# Nanobody variants against an Acetoanaerobium Se/S carrier-like protein

The target was the putative Se/S carrier protein-like domain-containing protein from Acetoanaerobium.

Target sequence: MYVISFASTHHAMFAEQMLKKADIKIMVIPTPRQIDKSCGISIKFNGTLMDKVIEVMEKYNIDVKGIFEIMPDLSVVVHYPK

Starting nanobody, numbered sequentially along the chain: QLQLVESGGGLVQAGGSLRLSCTASGFSVLMGWFRQGPGKEREFVASIFALKGTTNYADSVKGRFTISRDNAKNTLYLQMNSLKSEDTAVYYCAAPGPLRPVTLTSPDDVAYWGKGTRVTVSS

Predicted complex (target, then binder):
Amino acid sequence: MYVISFASTHHAMFAEQMLKKADIKIMVIPTPRQIDKSCGISIKFNGTLMDKVIEVMEKYNIDVKGIFEIMPDLSVVVHYPK
Amino acid sequence: QLQLVESGGGLVQAGGSLRLSCTASGFSVLMGWFRQGPGKEREFVASIFALKGTTNYADSVKGRFTISRDNAKNTLYLQMNSLKSEDTAVYYCAAPGPLRPVTLTSPDDVAYWGKGTRVTVSS
Repeated sequence: MYVISFASTHHAMFAEQMLKKADIKIMVIPTPRQIDKSCGISIKFNGTLMDKVIEVMEKYNIDVKGIFEIMPDLSVVVHYPK
Repeated sequence: QLQLVESGGGLVQAGGSLRLSCTASGFSVLMGWFRQGPGKEREFVASIFALKGTTNYADSVKGRFTISRDNAKNTLYLQMNSLKSEDTAVYYCAAPGPLRPVTLTSPDDVAYWGKGTRVTVSS
């Protein structure tokens, strides 16, 4: 499961709007406890869409806090920041 | 409210090298360097995207300068090699505003400037 977290709810909601406008399939979820100490919302997406999701974040200068892969055993791989 | 603080400027001989650093108080997907030489306007030097690491350079510095960033530390670097007298300038860390389509190729694209660090290349 791939999850992107944001600096604020405002950035997350803007990201959702831009991703939906680009016809990129996503789901807004509560930020999983495994990936961040802060509360908030995050965006779940299929890992095959990573390049498209990144393009949207970069196009609109959306403040990305992190990009994570949550494994079936609930371990976390950090894809960003590295 | 992004704050940018440059360091690493100084006096260096032509042909020498210098590394500039910029510490940011927060995240920006796109960051870059501009410079202002004596009697000139600020000009674009280099930029880098955080996520893909895509870089862009002014033609005058291609092959000599390398921009990089450490995303975990919110720190931007400019490695300057084969320095020339024409590289003498105040160097500024720069970032655009969030949540809008932007580039970072003109001073007009910049929302946040650092205070600048002076680089002097002597012959």

All structures and binding outcomes here were computed, not measured.

1. The first mutant carried L51V, in the nanobody's CDR2 loop. In the starting design, which served as the template, L51 lay against target residues I54, M57, E58 and Y80 and made a backbone hydrogen bond to E58. The change made for a far worse predicted binder, and the template was kept. The mutant could not be placed reliably on the target. Valine is hydrophobic too, but it is shorter and probably could not reach across the patch that leucine covered.

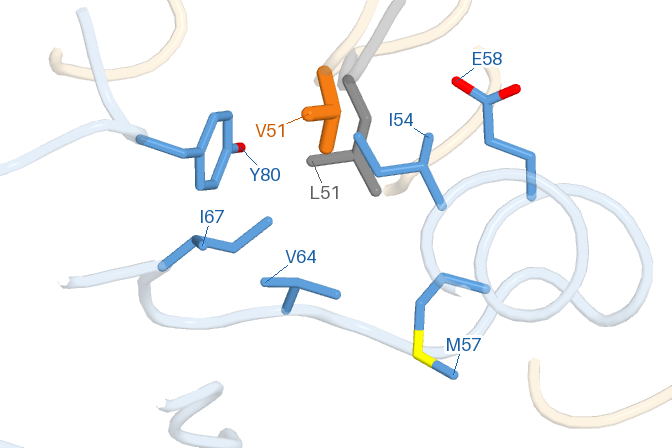
The L51V change near target I54, M57, E58 and Y80, with the old side chain in gray, the new one in orange and target residues in blue. In every panel, a dashed line is a polar contact in that particular model; only those that persist from model to model count as bonds in the text.

2. F49Y added a hydroxyl to a CDR2 ring that rested on E58, in a helix of the target. Introducing it was predicted to raise binding, and this mutant became the template. Y49 still rested on E58, while the binder's F27 lost its contact with target V64. The contacts did not explain the gain, though a ring with a polar edge may be a better neighbor for a charged glutamate.

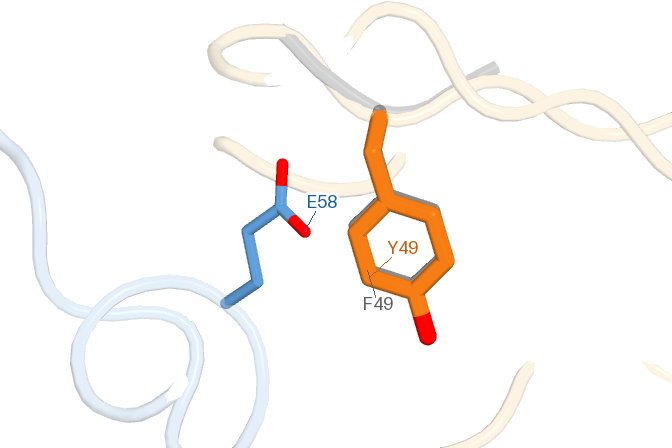
The F49Y change beside target E58.

3. F27Y made the same substitution in CDR1, where F27 touched target D63. The resulting nanobody was computed to bind about as tightly as the template, so the change was not kept. Y27 held on to D63 and also reached target K65. A hydroxyl can sit comfortably among charged side chains, but the added contact apparently counted for little in this setting.

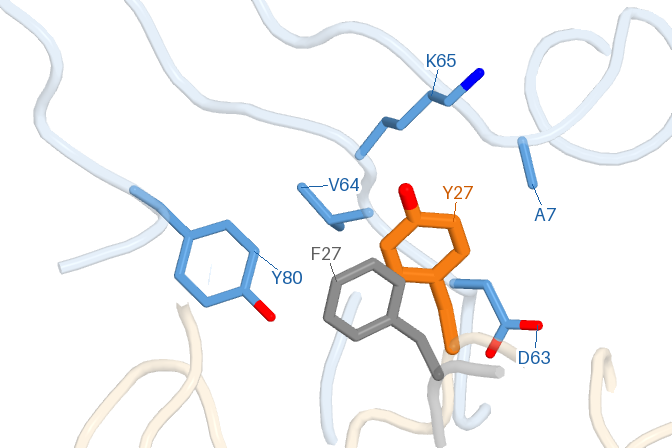
The F27Y change with target A7, D63, V64, K65 and Y80.

4. L99I altered a CDR3 leucine that nestled against target H11, F14 and I62, its backbone hydrogen-bonded to the backbone of target Y60 and N61. In the prediction, the isoleucine form performed far worse than the template and was dropped. No dependable bound structure emerged. Isoleucine matches leucine in size but branches closer to the main chain, which suggests that this site was sensitive to shape as well as to hydrophobicity.

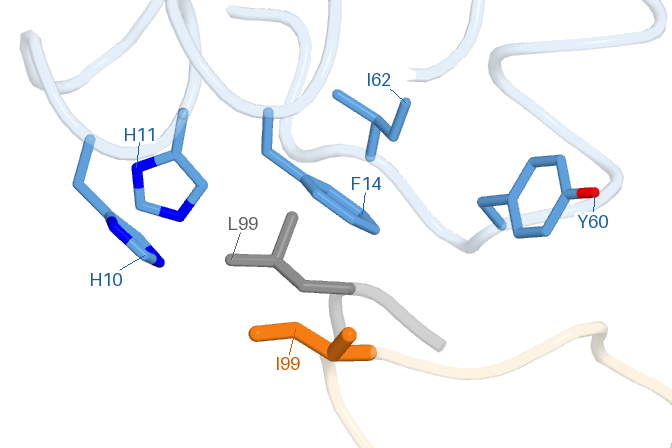
The L99I change among target H10, H11, F14, Y60 and I62.

5. L99G removed that same side chain from its place against target H11, F14 and I62. The change greatly weakened predicted binding, and leucine stayed. The mutant's position on the target was uncertain. Glycine can still form backbone hydrogen bonds, but it offers no side chain to bury, and its flexibility may also have loosened the loop.

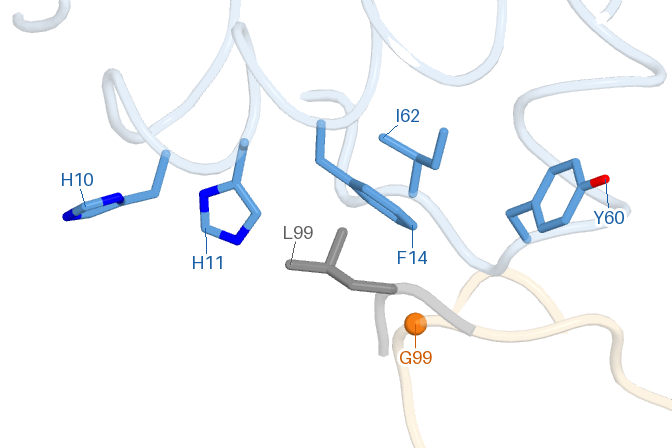
The L99G change with target H10, H11, F14, Y60 and I62.

6. V29R put a long, positively charged residue into CDR1, where V29 touched target E58 and N61 and made a backbone hydrogen bond to N61. It made for a much poorer binder in the calculation and was set aside. There was no trustworthy complex from which to read new contacts. Although the target's acidic E58 was close by, arginine was probably too bulky for a space occupied by a compact valine.

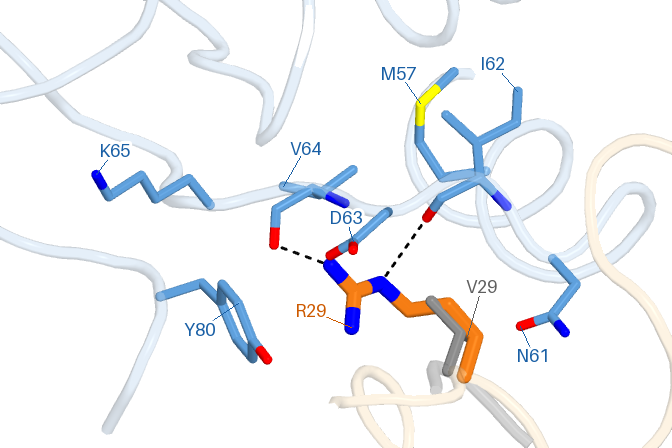
The V29R change near target M57, N61, I62, D63 and V64.

7. Y49G stripped away the CDR2 ring that leaned on target E58. Introducing glycine was predicted to lower binding sharply, so the template kept its tyrosine. The modelling did not settle on a bound arrangement. Since both phenylalanine and tyrosine had supported a complex, an aromatic ring here probably mattered, whether by covering the glutamate's side chain or by bracing the loop.

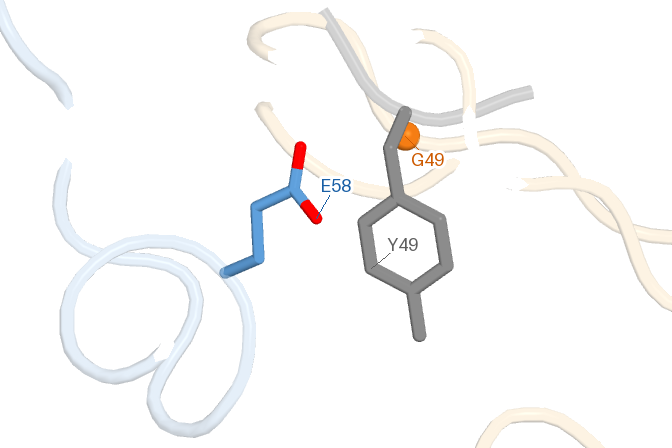
The Y49G change beside target E58.

8. S28H replaced a small CDR1 serine that was hydrogen-bonded to target N61. The result was a tighter predicted binder than the template and took its place, carrying F49Y along. H28 gave up that bond and only grazed target D63 and Y80, but its neighbors gained contacts: binder F27 with target A7, binder V29 with target I62, and binder L30 with target N61. Meanwhile V29 left target E58, and binder G97 lost its backbone hydrogen bond to N61. The benefit probably came from a reseating of CDR1 more than from anything the histidine touched.

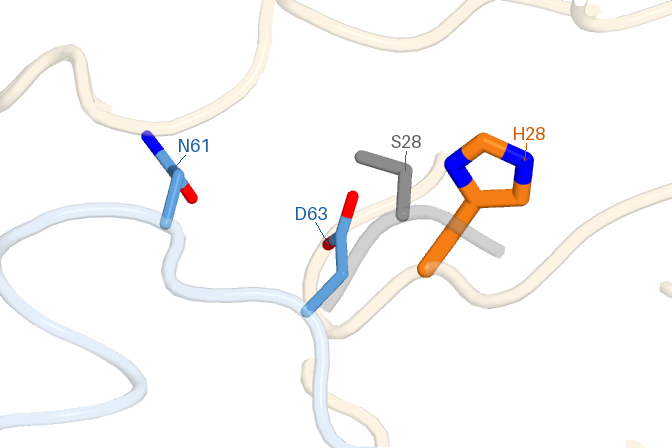
The S28H change with target N61 and D63.

9. L51N placed a polar amide where the binder's leucine met target I54, M57, E58 and Y80. The asparagine form performed far worse than the template in the modelling and was discarded. It yielded no convincing placement on the target. Asparagine resembles leucine in outline, but burying its amide against a largely nonpolar patch would be costly. Taken with L51V, this suggested that the position needed both reach and hydrophobic character.

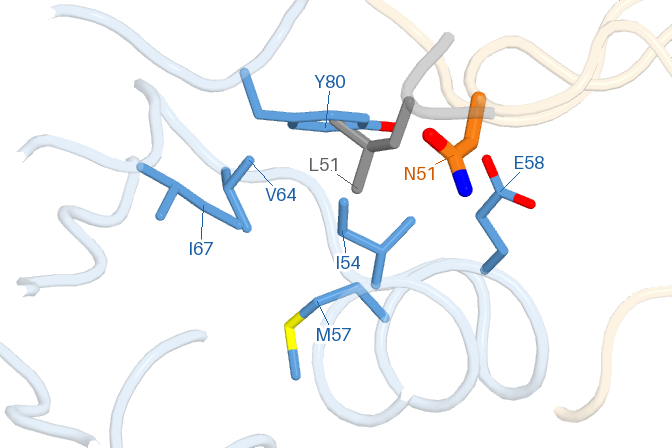
The L51N change among target I54, M57, E58, V64, I67 and Y80.

10. V29H changed a binder valine that now sat against target N61 and I62, with a backbone hydrogen bond to D63. Histidine severely weakened computed binding, and the template stood. The complex was too uncertain to show what the ring touched. Like arginine, histidine is larger and more polar than valine, so both mutants may have crowded a spot where CDR1 ran close to the target.

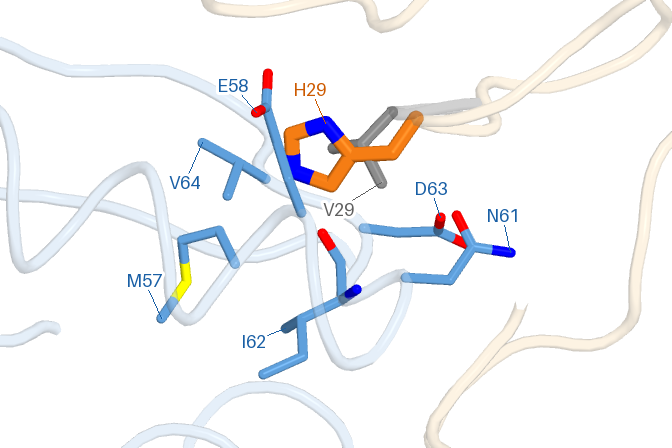
The V29H change near target M57, E58, N61, I62, D63 and V64.

11. L99D brought a negative charge to the CDR3 position that, in this template, contacted target H10, H11, F14 and I62 and paired with the backbone of Y60 and N61. It made for a far worse predicted binder and was not carried forward. D99 retained only the contact with F14 and the backbone bond to N61. Elsewhere, binder H28 settled against target D63, but binder F27 lost target A7 and binder L30 lost target N61. A short, charged side chain probably could not fill the leucine's site and paid a price for being partly shielded from water.

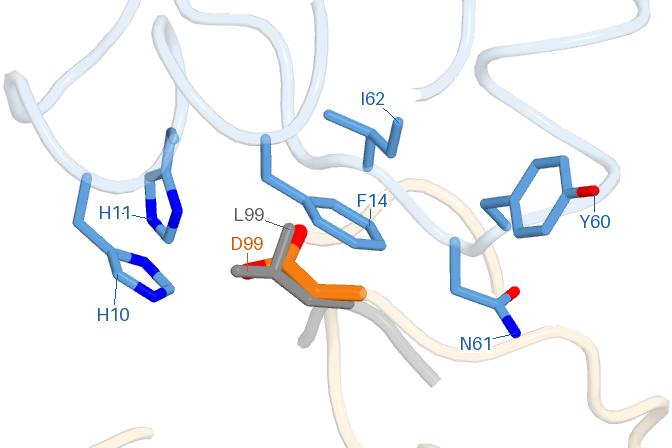
The L99D change with target H10, H11, F14, Y60, N61 and I62.

12. R100L changed the next CDR3 residue, whose links to target Y60 and N61 were backbone hydrogen bonds. Introducing leucine was predicted to lower binding steeply, so arginine remained. No reliable binding mode was found. The old contacts did not account for this, since leucine has the same backbone groups. Arginine may have helped through the shape of the loop or through its charge.

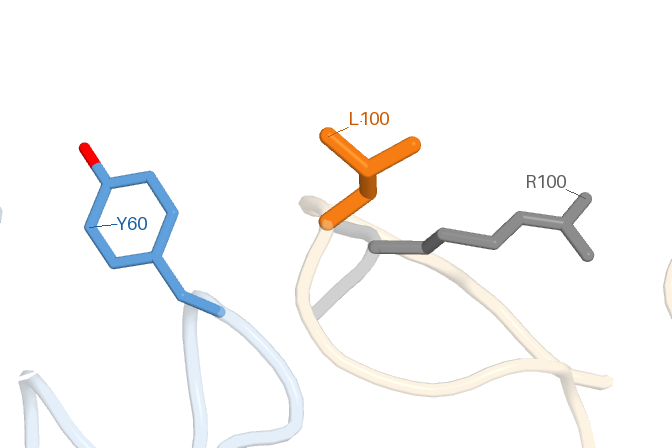
The R100L change beside target Y60.

13. F27Y was tried again, now on the template containing H28, where the binder's F27 lay against target A7 and K65. This mutant was computed to bind more tightly and became the new template. Y27 touched the same residues, so the contacts offered no direct explanation. Only S28H distinguished this background from the one in which F27Y had been neutral, and it may have moved the ring to where a hydroxyl was useful.

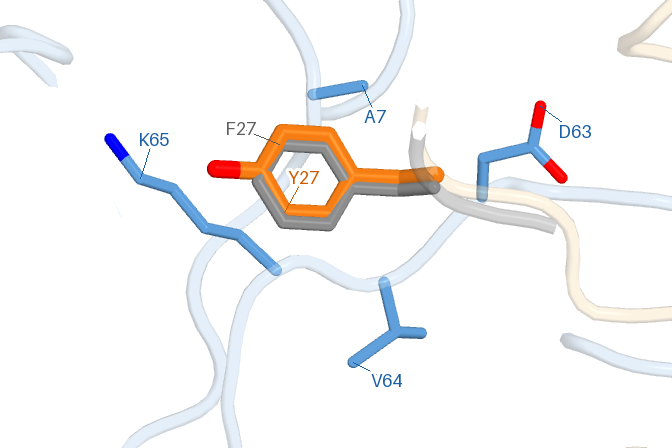
The F27Y change with target A7, D63, V64 and K65.

14. P96N replaced a proline near the start of CDR3 that only brushed target N61. The asparagine form was predicted to perform far worse than the template, and proline was retained. How the mutant would sit on the target was unresolved. So light a contact could hardly explain so large a loss. More likely, proline's rigid ring helped hold the loop in a shape that presented the binder's L99 and R100 to the target.

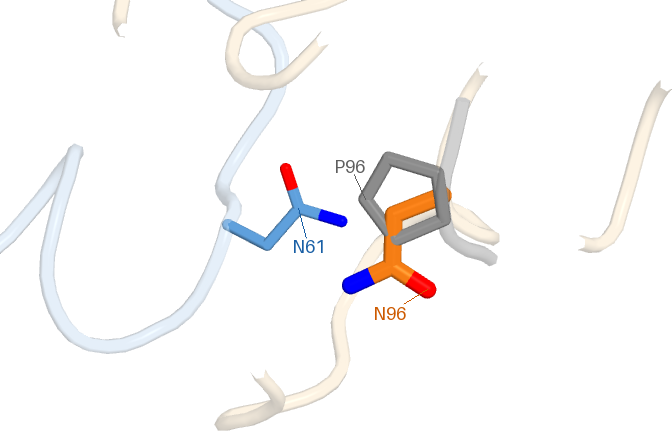
The P96N change beside target N61.

15. P101M exchanged another CDR3 proline, one that rested against target Y60. The change had essentially no effect on predicted binding and was not adopted. M101 kept the contact with Y60 and extended to target K59. This part of the loop apparently did not depend on proline, or else the extra contact offset the cost of a more flexible residue.

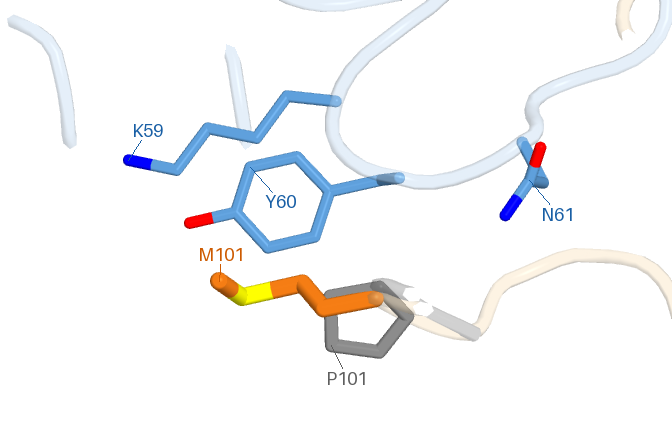
The P101M change with target K59, Y60 and N61.

16. K52V shortened a CDR2 lysine that lay along target I54 and E58, formed a salt bridge with E55 and made a backbone hydrogen bond to E58. It made for a worse binder in the prediction, and the template kept lysine. V52 preserved both the packing and the backbone bond with E58, but lost I54 and the salt bridge. Lysine probably suited this helix because its carbon chain could cover I54 while its charged tip met E55.

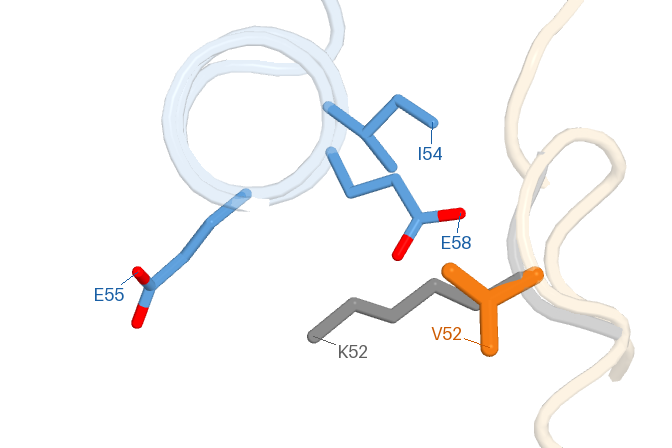
The K52V change near target I54, E55 and E58.

The best design overall was mutant 13, which combined F27Y, S28H and F49Y. Its predicted binding ranked far above that of the starting nanobody, and its interface was modelled with confidence.

Final sequence: QLQLVESGGGLVQAGGSLRLSCTASGYHVLMGWFRQGPGKEREFVASIYALKGTTNYADSVKGRFTISRDNAKNTLYLQMNSLKSEDTAVYYCAAPGPLRPVTLTSPDDVAYWGKGTRVTVSS

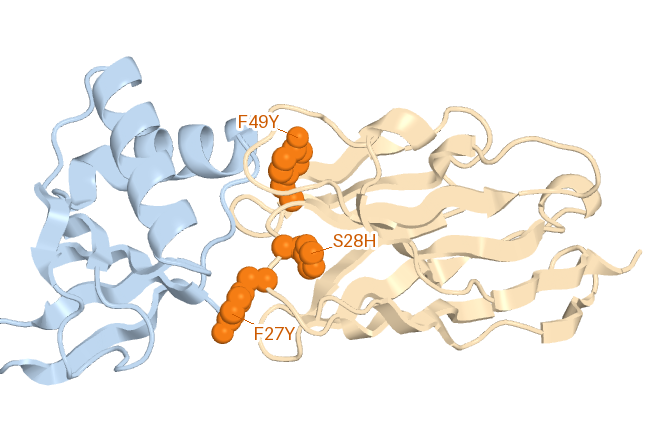
The whole final complex, with the target in pale blue, the binder in pale orange and the side chains of F27Y, S28H and F49Y as orange spheres.

The predictions favored a binder anchored by leucines at positions 51 and 99. L51 covered target I54, M57, E58 and Y80, while L99 fitted against target H10, H11, F14 and I62, with the CDR3 backbone hydrogen-bonded to target Y60 and N61. Along the target helix bearing E55 and E58, they favored an aromatic ring at binder position 49, tyrosine over phenylalanine, and a long, positive lysine at 52. In CDR1, the preferred set was a compact valine at 29 against the target's N61 to V64 loop, histidine at 28 and, once that histidine was present, tyrosine at 27 against target A7 and K65.

The changes to avoid, by these predictions, were shorter, differently branched or polar replacements for the anchoring leucines, bulky polar residues at 29, and removal of the ring at 49 or the lysine at 52. The binder's P96 and R100 were also best left alone, even though their side chains made little direct contact with the target. Position 101 was more forgiving, and proline or methionine served about equally well there.